# Substitutions in an antibody Fv against CsdE

A glutamate on a proline-rich loop stood out in the binding site on the sulfur acceptor protein CsdE, because both chains of the starting antibody Fv converged on it. Nearby lay a hydrophobic patch and a helix bearing an arginine. All structures and changes in binding described here came from prediction, not measurement.

Target sequence: MPAALDELVEELRDADRQERIELLIDLANDLPPLPDRLSHHKDEAHRVPECQSPVFLFLEREGPKVRIFAEVPPEAPTVRGFVCLLVQGLDGATAAEILDVPNDLIQRTGMAELLGMQRASGLAGVLRRLKLMVARAESDDPASN

Starting Fv: VH: QVQLQESGPGLVKPSETLSLTCTVSGFSVSDDDWHWVRQAPGKGLEWLGVILIAGKTIYNTPFTSRLTISVDTSKNQFSLKLSSVTAADTAVYYCARIGDSGFAHWGQGTLVTVSS VL: EIVLTQSPDFQSVTPKEKVTITCRASQSVENYLHWYQQKPDQSPKLLIKHASQSVSGIPSRFSGSGSGTDFTLTINSLEAEDAATYYCQQSQKFPFTFGQGTKLEIK

Backbone model:
């Protein structure tokens, strides 16, 4: 797991209930808007179907590194905060580092106890979708052996 | 289907606390964010505030000192308390929930009159 | 706080006509702008979400357009049951705000 993500996960896990909520809301405020080149491509291929909120994800390669961009409705600040955690923790990581992230990440943050089943399932879906997109991009790379 | 229903007294005296409850059916109150909106007679809609998942509240600026929104998971309800009311607080009060976007779910509304 | 200004405040209209209502935001709300219909003694009803997206169960004569600061609700062939008050609402930034409303009456 990338060091940046591991630090964020530890901070959330070590916080009490109220601190976790506040950290999540602060993270939501830090999610950058999509670059203009991506804002016109918000379609079903980029939507995370597991979330009720309309969450969009985009990946771009910069050599061995993966750039991650997302849009989350401002009206859903808890979802937006968790997506920002993934973006901040994983942007610029290698594909191998992203694929190595545990599937139970939301449980490791302690947020599963605070979120209802539907929200927790949707957020686990965001991570699963991201890893699937990375895995597909690796399969299609003609330089891979 | 998610259903919302407001309940509480229809008459409140000035300077007292207005207290309303929204009963949620078909959905767990702990699984979403819950909003209050009001409408004075003959006037427009006014957003009051929200209680987010895990209990964080955000209130509209004029109400930050008087408004409390809370959740009771055992009864599957969320509630509004507005202290120090005046005639200006006379309104129909709605509880509401955002669907995938926008307020897709509303209670039927309850009129609260502030009068001596 | 983001102020939403609707125009007109009131309009008397004939059935079958096309009606447009505008909503202008004091700063960009991107596409996080929603439209509601409210009939007397009823709760608001979501008509259009996210500026232009249709809502299940809403007649196709209702459509929305715009982004950023300027938005329009269009009723393409007005029916008698469309007599109501219409509100825009933004969810880009807390606190959420509504426009002042536009009342449509049937001639």
């Amino acid at each position: 797991m990338p060091a940046a993500l591991d630090e964020l996960v530890e901070e959330l896990r070590d916080a009490d209930r109220q601190e976790r909520i506040e950290l999540l809301i602060d993270l939501a405020n830090d999610l950058p808007p999509l670059p203009d080149r991506l804002s016109h491509h918000k379609d079903e291929a980029h939507r995370v179907p597991e979330c009720q909120s309309p969450v969009f994800l985009f990946l771009e390669r910069e050599g061995p590194k993966v750039r991650i961009f997302a849009e989350v409705p401002p009206e859903a600040p808890t979802v937006r905060g968790f997506v920002c955690l993934l973006v901040q923790g994983l942007d610029g990581a290698t594909a191998a580092e992203i694929l190595d992230v545990p599937n139970d990440l939301i449980q490791r943050t302690g947020m599963a106890e605070l979120l209802g089943m539907q929200r927790a399932s949707g957020l686990a879906g965001v991570l699963r979708r991201l890893k699937l997109m990375v895995a597909r991009a690796e399969s299609d790379d003609p330089a891979s052996n | 289907q998610v259903q919302l229903q407001e309940s509480g007294p229809g008459l409140v005296k000035p300077s007292e606390t207005l207290s309303l409850t929204c009963t949620v059916s078909g959905f767990s109150v702990s699984d979403d964010d819950w909003h209050w909106v009001r409408q004075a007679p003959g006037k427009g809609l006014e957003w009051l505030g929200v209680i987010l998942i895990a209990g964080k509240t955000i209130y509209n600026t004029p109400f930050t000192s008087r408004l409390t929104i809370s959740v009771d998971t055992s009864k599957n309800q969320f509630s509004l308390k507005l202290s120090s009311v005046t005639a200006a607080d006379t309104a129909v009060y709605y509880c509401a929930r955002i669907g995938d976007s926008g307020f897709a779910h509303w209670g039927q509304g309850t009129l609260v009159t502030v009068s001596s | 706080e983001i102020v939403l200004t609707q125009s007109p405040d009131f309009q008397s209209v004939t059935p079958k006509e096309k009606v447009t209502i505008t909503c202008r935001a004091s700063q960009s709300v991107e596409n996080y702008l929603h439209w509601y219909q409210q009939k007397p003694d009823q709760s608001p009803k979501l008509l259009i979400k996210h500026a232009s997206q249709s809502v299940s169960g809403i007649p196709s004569r209702f459509s929305g357009s715009g982004s950023g600061t300027d938005f329009t609700l269009t009723i393409n062939s007005l029916e008698a049951e469309d007599a109501a008050t219409y509100y825009c609402q933004q969810s880009q930034k807390f606190p959420f705000t509504f426009g002042q409303g536009t009342k449509l009456e049937i001639k």

Numbering runs sequentially along each chain. Antibody residues are marked heavy-chain or light-chain, and all others belong to CsdE.

At the start, the CDR-H3 and CDR-L3 loops surrounded that glutamate, Glu75. Heavy-chain Asp32 and Asp33 formed salt bridges with Arg119, while CDR-H2 lay against Ile21, Leu114 and Leu115. Each candidate was built on the best design so far, called the baseline, and compared with it.

## Heavy-chain Ser101→Thr and light-chain Phe94→Pro

Predicted binding by this candidate resembled that of the baseline, so neither substitution was kept. Heavy-chain Thr101 in CDR-H3 hydrogen-bonded to Glu75, which the serine had only grazed. Light-chain Pro94 gave up the phenylalanine's contact with Pro77, and the heavy-chain Asp33 salt bridge disappeared. Gains and losses may have cancelled.

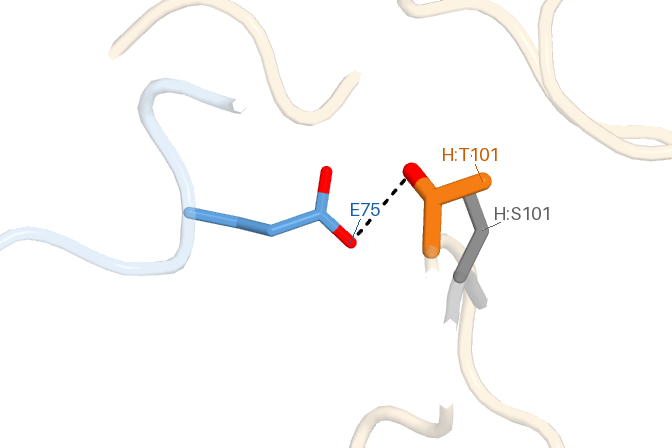
Heavy-chain Ser101→Thr beside Glu75, with the old side chain gray, the new one orange and target residues blue. Only one of the repeated predictions is pictured each time, with dashes for its possible hydrogen bonds; the description keeps to bonds found in a majority of the models.

## Heavy-chain Ile53→Leu and Asp100→Phe

In modelled binding, this pair made the Fv far inferior to the baseline, and it was dropped. Heavy-chain Ile53 had rested against Leu115 and Arg119, while heavy-chain Asp100 had skirted Gln52, Pro54 and Glu75. The candidate could not be placed reliably on CsdE, so no new contacts could explain the loss.

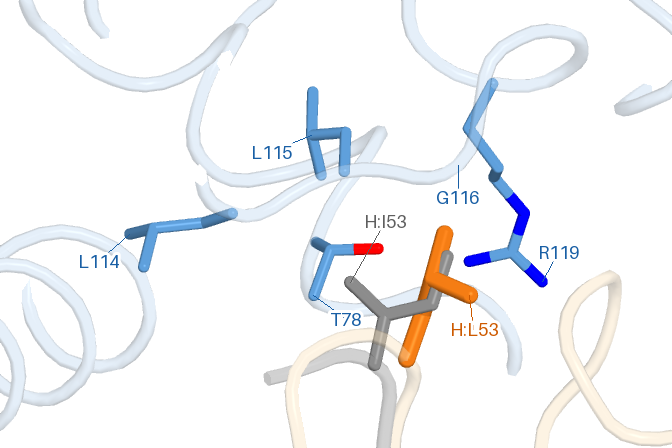
Heavy-chain Ile53→Leu with Thr78, Leu114, Leu115, Gly116 and Arg119.

## Heavy-chain Asp31→His and Asp100→His

The binding prediction for these histidines was a large loss, and the baseline stood. Heavy-chain Asp31 in CDR-H1 had lightly touched Gly116, Met117 and Arg119. Again, no trustworthy complex emerged. This candidate and the previous one both put a ring in place of heavy-chain Asp100, suggesting that the small acid mattered, although it was never changed alone.

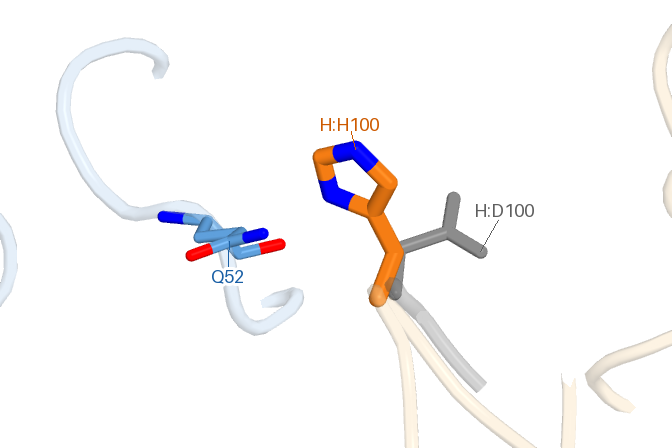
Heavy-chain Asp100→His near Gln52.

## Heavy-chain Ala54→Ile

Computed binding by the isoleucine variant surpassed that of the baseline, which it replaced. In CDR-H2, alanine had reached only Ile21 and Leu114. Isoleucine also met Leu24, Ile25 and Thr78, probably filling hydrophobic space that a methyl group had left empty. CDR-H1 gained hydrogen bonds to Gly116, Arg119 and Gln52, though heavy-chain Asp33 lost its salt bridge.

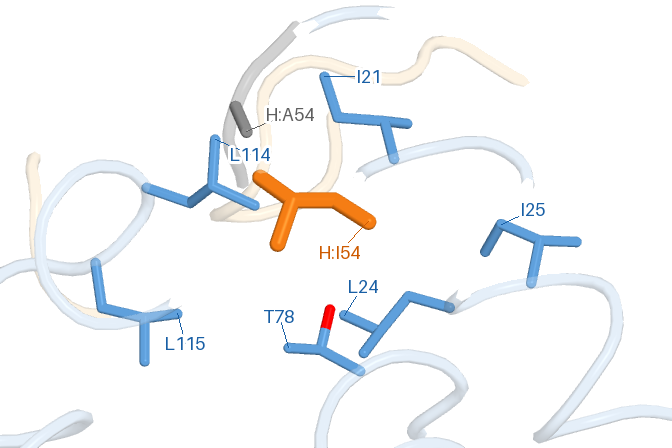
Heavy-chain Ala54→Ile among Ile21, Leu24, Ile25, Thr78, Leu114 and Leu115.

## Heavy-chain Lys56→Ser

Serine was predicted to make the Fv an inferior binder, so lysine stayed. The long CDR-H2 side chain had leaned on Ile21, which serine scarcely reached, and heavy-chain contacts with Gly116 and Gln52 were also lost. Lysine's hydrocarbon stem probably helped cover the hydrophobic patch.

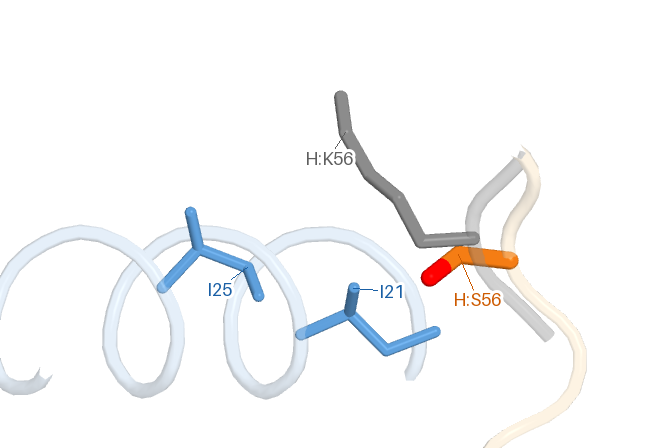
Heavy-chain Lys56→Ser beside Ile21 and Ile25.

## Heavy-chain Asp32→His

The computed verdict on binding was essentially no change, and aspartate was retained. It had hydrogen-bonded to Gln52 and paired with the charge of Arg119, whereas histidine only brushed both. Other heavy-chain contacts with Gly116 and Gln52 vanished too. The contacts did not explain why this cost so little.

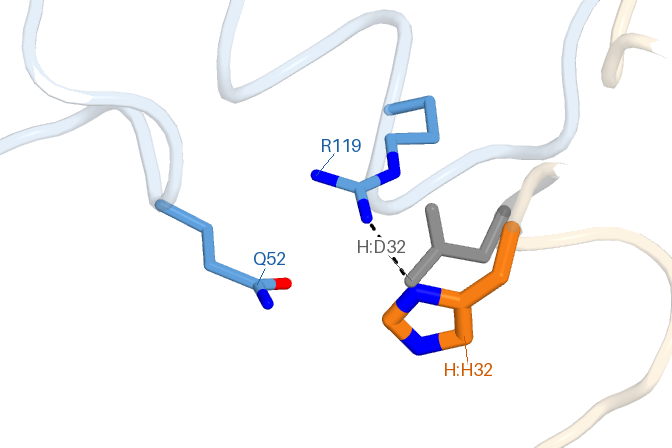
Heavy-chain Asp32→His with Gln52 and Arg119.

## Heavy-chain Ser30→Arg and light-chain Asn31→Lys

This candidate's predicted binding exceeded the baseline's, and both substitutions were carried forward. Heavy-chain Ser30 had bonded to Gly116 backbone to backbone, while arginine lay against Gly116 and hydrogen-bonded to the Leu115 backbone. Light-chain position 31 made no lasting contact in either form. However, light-chain His50 gained contacts with Pro73 and Glu75, and light-chain Tyr32 lost its bond to Glu71. Neither substitution could be credited alone.

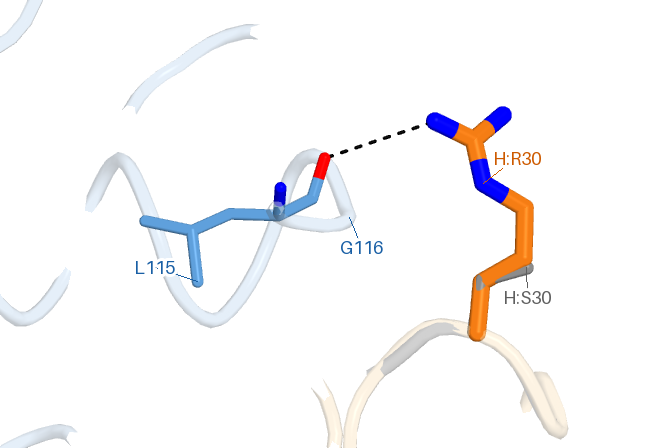
Heavy-chain Ser30→Arg beside Leu115 and Gly116.

## Light-chain Gln92→Ile

In expected binding, this CDR-L3 substitution left the Fv inferior to the baseline, and it was discarded. Both side chains merely skimmed Pro74, so the cost may have been indirect. Light-chain His50 let go of Pro73 and Glu75, and heavy-chain Phe27 left Gln118, although heavy-chain Gly102 gained a backbone bond to Glu75.

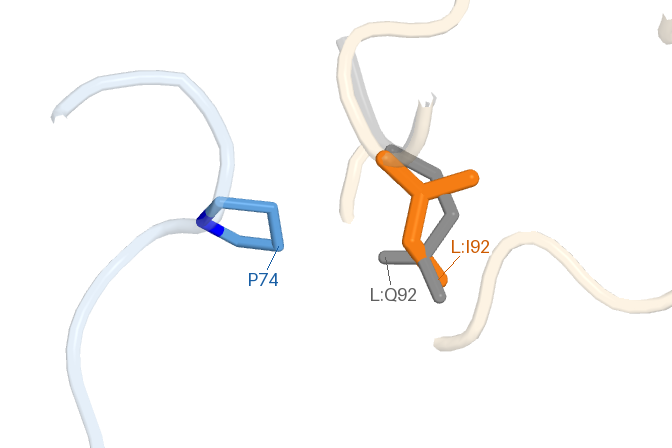
Light-chain Gln92→Ile near Pro74.

## Heavy-chain Ile53→Val

The binding prediction for valine was a gain, making this candidate the baseline. Valine preserved isoleucine's contacts with Thr78, Leu115 and Arg119, while heavy-chain Arg30 and Asp31 added hydrogen bonds to the backbones of Gly116 and Arg119, respectively. A smaller side chain that was still β-branched may have let CDR-H1 settle closer. The leucine tried earlier, as part of a pair, offered neither feature.

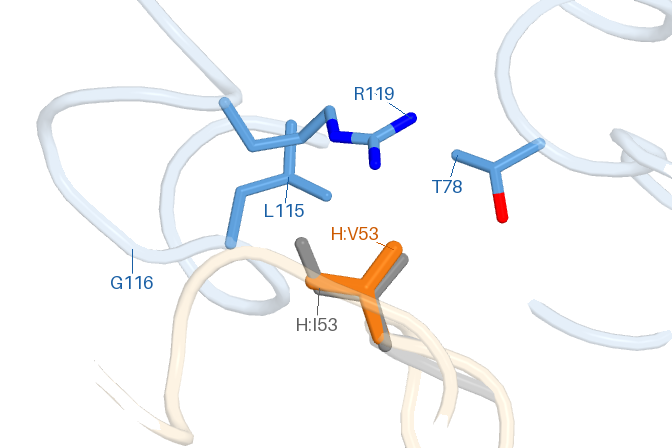
Heavy-chain Ile53→Val with Thr78, Leu115, Gly116 and Arg119.

## Light-chain Tyr32→Trp

Modelled binding with tryptophan was much like that of the baseline, which kept its tyrosine. The larger CDR-L1 ring extended the contact from Pro73 and Pro74 to Glu71 and Val72, and CDR-H3 gained hydrogen bonds to Glu75. CDR-H1 meanwhile lost contacts with Gly116 and Gln118, perhaps offsetting the added surface.

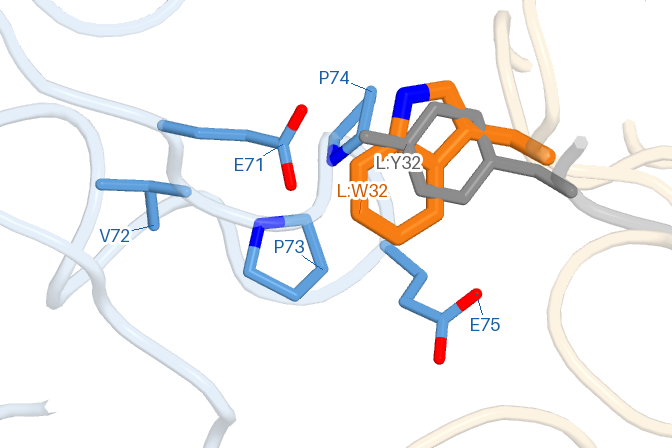
Light-chain Tyr32→Trp alongside Glu71, Val72, Pro73, Pro74 and Glu75.

## Light-chain Glu30→Arg

This charge reversal left the Fv on par with the baseline in predicted binding and was not adopted. The CDR-L1 glutamate had made no persistent contact. Arginine approached the similarly charged Arg80, and heavy-chain Phe27 lost touch with Gln118, both apparently at little cost.

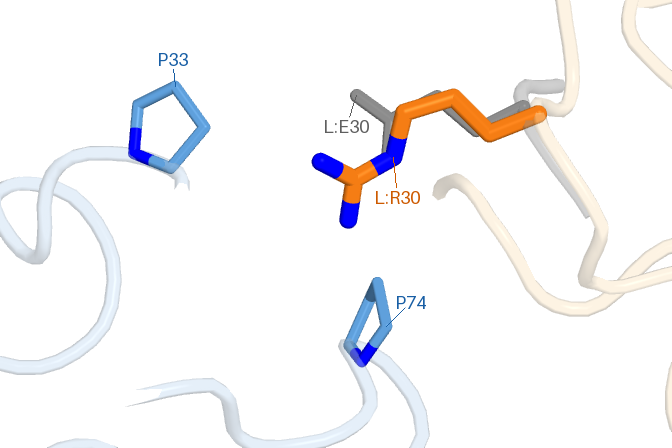
Light-chain Glu30→Arg with Pro33 and Pro74.

## Heavy-chain Asp31→Glu and light-chain Ser91→Ala

The computed result was a gain in binding, and both substitutions entered the baseline. Like aspartate, glutamate touched Gly116 and Gln118 and hydrogen-bonded to the backbone from Met117 to Arg119. Light-chain Ala91 stayed against Glu75 without serine's hydrogen bond, while light-chain His34 and heavy-chain Gly102 formed bonds to it instead. Heavy-chain Phe27 lost its Gln118 contact, and heavy-chain Arg30 its backbone bond to Gly116. Glutamate's longer reach or the rearrangement around Glu75 could have helped, but the two were not separated.

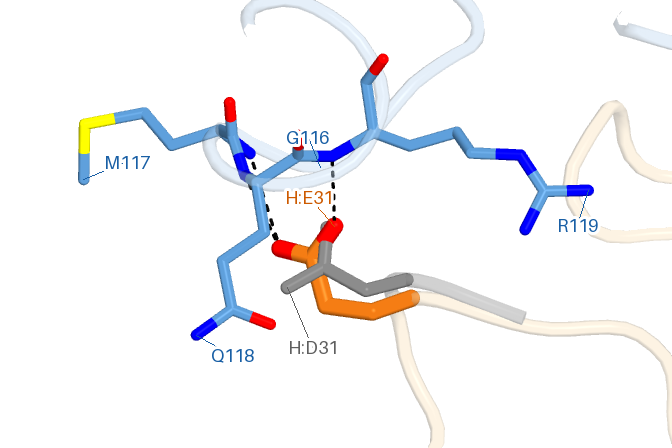
Heavy-chain Asp31→Glu beside Gly116, Met117, Gln118 and Arg119.

## Heavy-chain Ile54→Leu

Predicted binding by the leucine variant trailed that of the baseline, so isoleucine remained. Leucine held Leu24, Thr78 and Leu114 and added Leu115, but lost Ile21 and Ile25. Since these side chains are isomers, shape probably mattered here as well as the bulk that alanine had lacked.

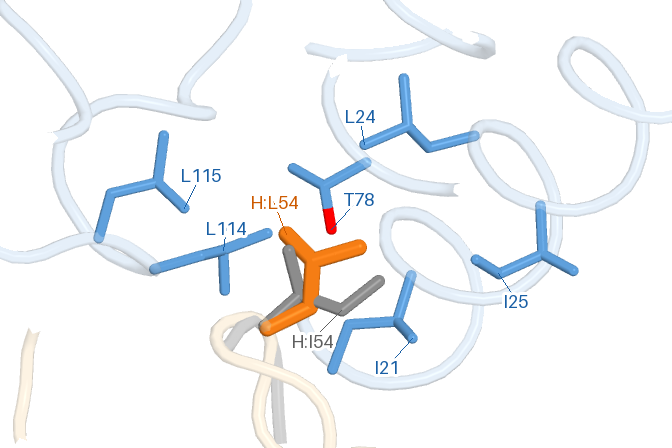
Heavy-chain Ile54→Leu among Ile21, Leu24, Ile25, Thr78, Leu114 and Leu115.

## Heavy-chain Glu31→Val

Valine was expected to make the Fv a far weaker binder than the baseline and was rejected. Glutamate's hydrogen bonds gave way to glancing contact with Gln118 and Arg119. Heavy-chain Arg30 and Val53 also lost their packing with Gly116 and Arg119, respectively. Backbone amides at the start of a helix often welcome a carboxylate, a role that nonpolar valine presumably could not fill.

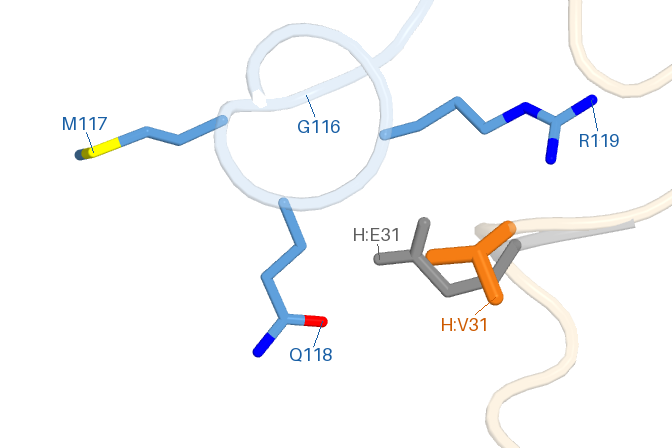
Heavy-chain Glu31→Val beside Gly116, Met117, Gln118 and Arg119.

## Heavy-chain Phe27→Leu and Glu31→His

The binding prediction for this CDR-H1 pair was a loss, and neither was kept. Leucine lost phenylalanine's faint contact with Gln118. Histidine touched and hydrogen-bonded to Gln118, and its own backbone still bonded to Arg119. However, glutamate's bonds to the target backbone were gone, as was heavy-chain Val53's contact with Arg119. Removing the carboxylate was a plausible cause, though leucine may have contributed.

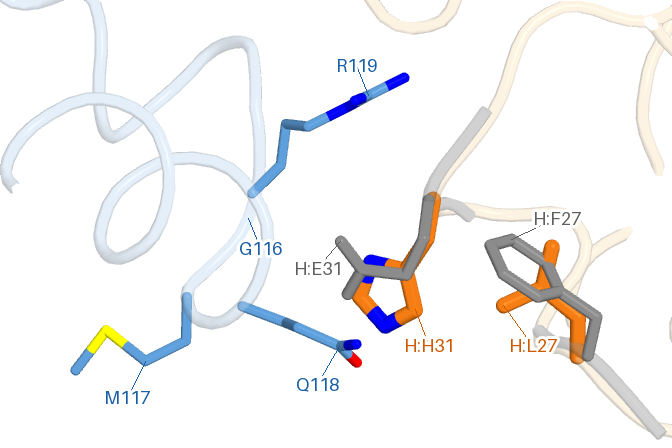
Heavy-chain Glu31→His and Phe27→Leu with Gly116, Met117, Gln118 and Arg119.

## The resulting Fv

The best design combined heavy-chain Ser30→Arg, Asp31→Glu, Ile53→Val and Ala54→Ile with light-chain Asn31→Lys and Ser91→Ala. It was predicted to bind far better than the starting Fv, and its interface was modelled with confidence.

Final Fv: VH: QVQLQESGPGLVKPSETLSLTCTVSGFSVREDDWHWVRQAPGKGLEWLGVILVIGKTIYNTPFTSRLTISVDTSKNQFSLKLSSVTAADTAVYYCARIGDSGFAHWGQGTLVTVSS VL: EIVLTQSPDFQSVTPKEKVTITCRASQSVEKYLHWYQQKPDQSPKLLIKHASQSVSGIPSRFSGSGSGTDFTLTINSLEAEDAATYYCQQAQKFPFTFGQGTKLEIK

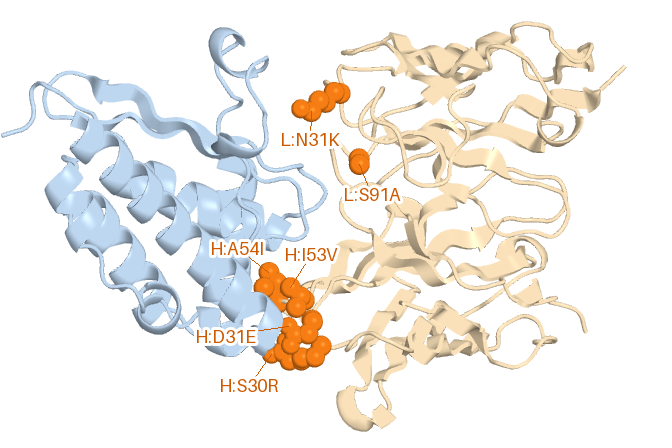
The final complex, with CsdE pale blue, the Fv pale orange and side chains that differ from the start as orange spheres.

## What CsdE asked of a binder

The predictions favored an acid at heavy-chain position 31, facing the backbone from Met117 to Arg119. At the hydrophobic patch, they preferred β-branched side chains of matched size, heavy-chain Val53 and Ile54, flanked by the long heavy-chain Lys56. Around Glu75, the favored design supplied hydrogen bonds from light-chain His34 and the heavy-chain Gly102 backbone, while the rings of light-chain Tyr32, Phe94 and Phe96 covered the proline-rich stretch. Heavy-chain Arg30 and light-chain Lys31 and Ala91 were supported only as members of pairs, as was the choice of glutamate over aspartate at heavy-chain position 31.

The predictions disfavored removing that acid, shortening heavy-chain Lys56 to serine, and placing leucine at heavy-chain position 54 or isoleucine at light-chain position 92. Less certainly, they argued against rings in place of heavy-chain Asp100. A larger ring at light-chain position 32 brought no computed advantage, suggesting that fit mattered more than added surface.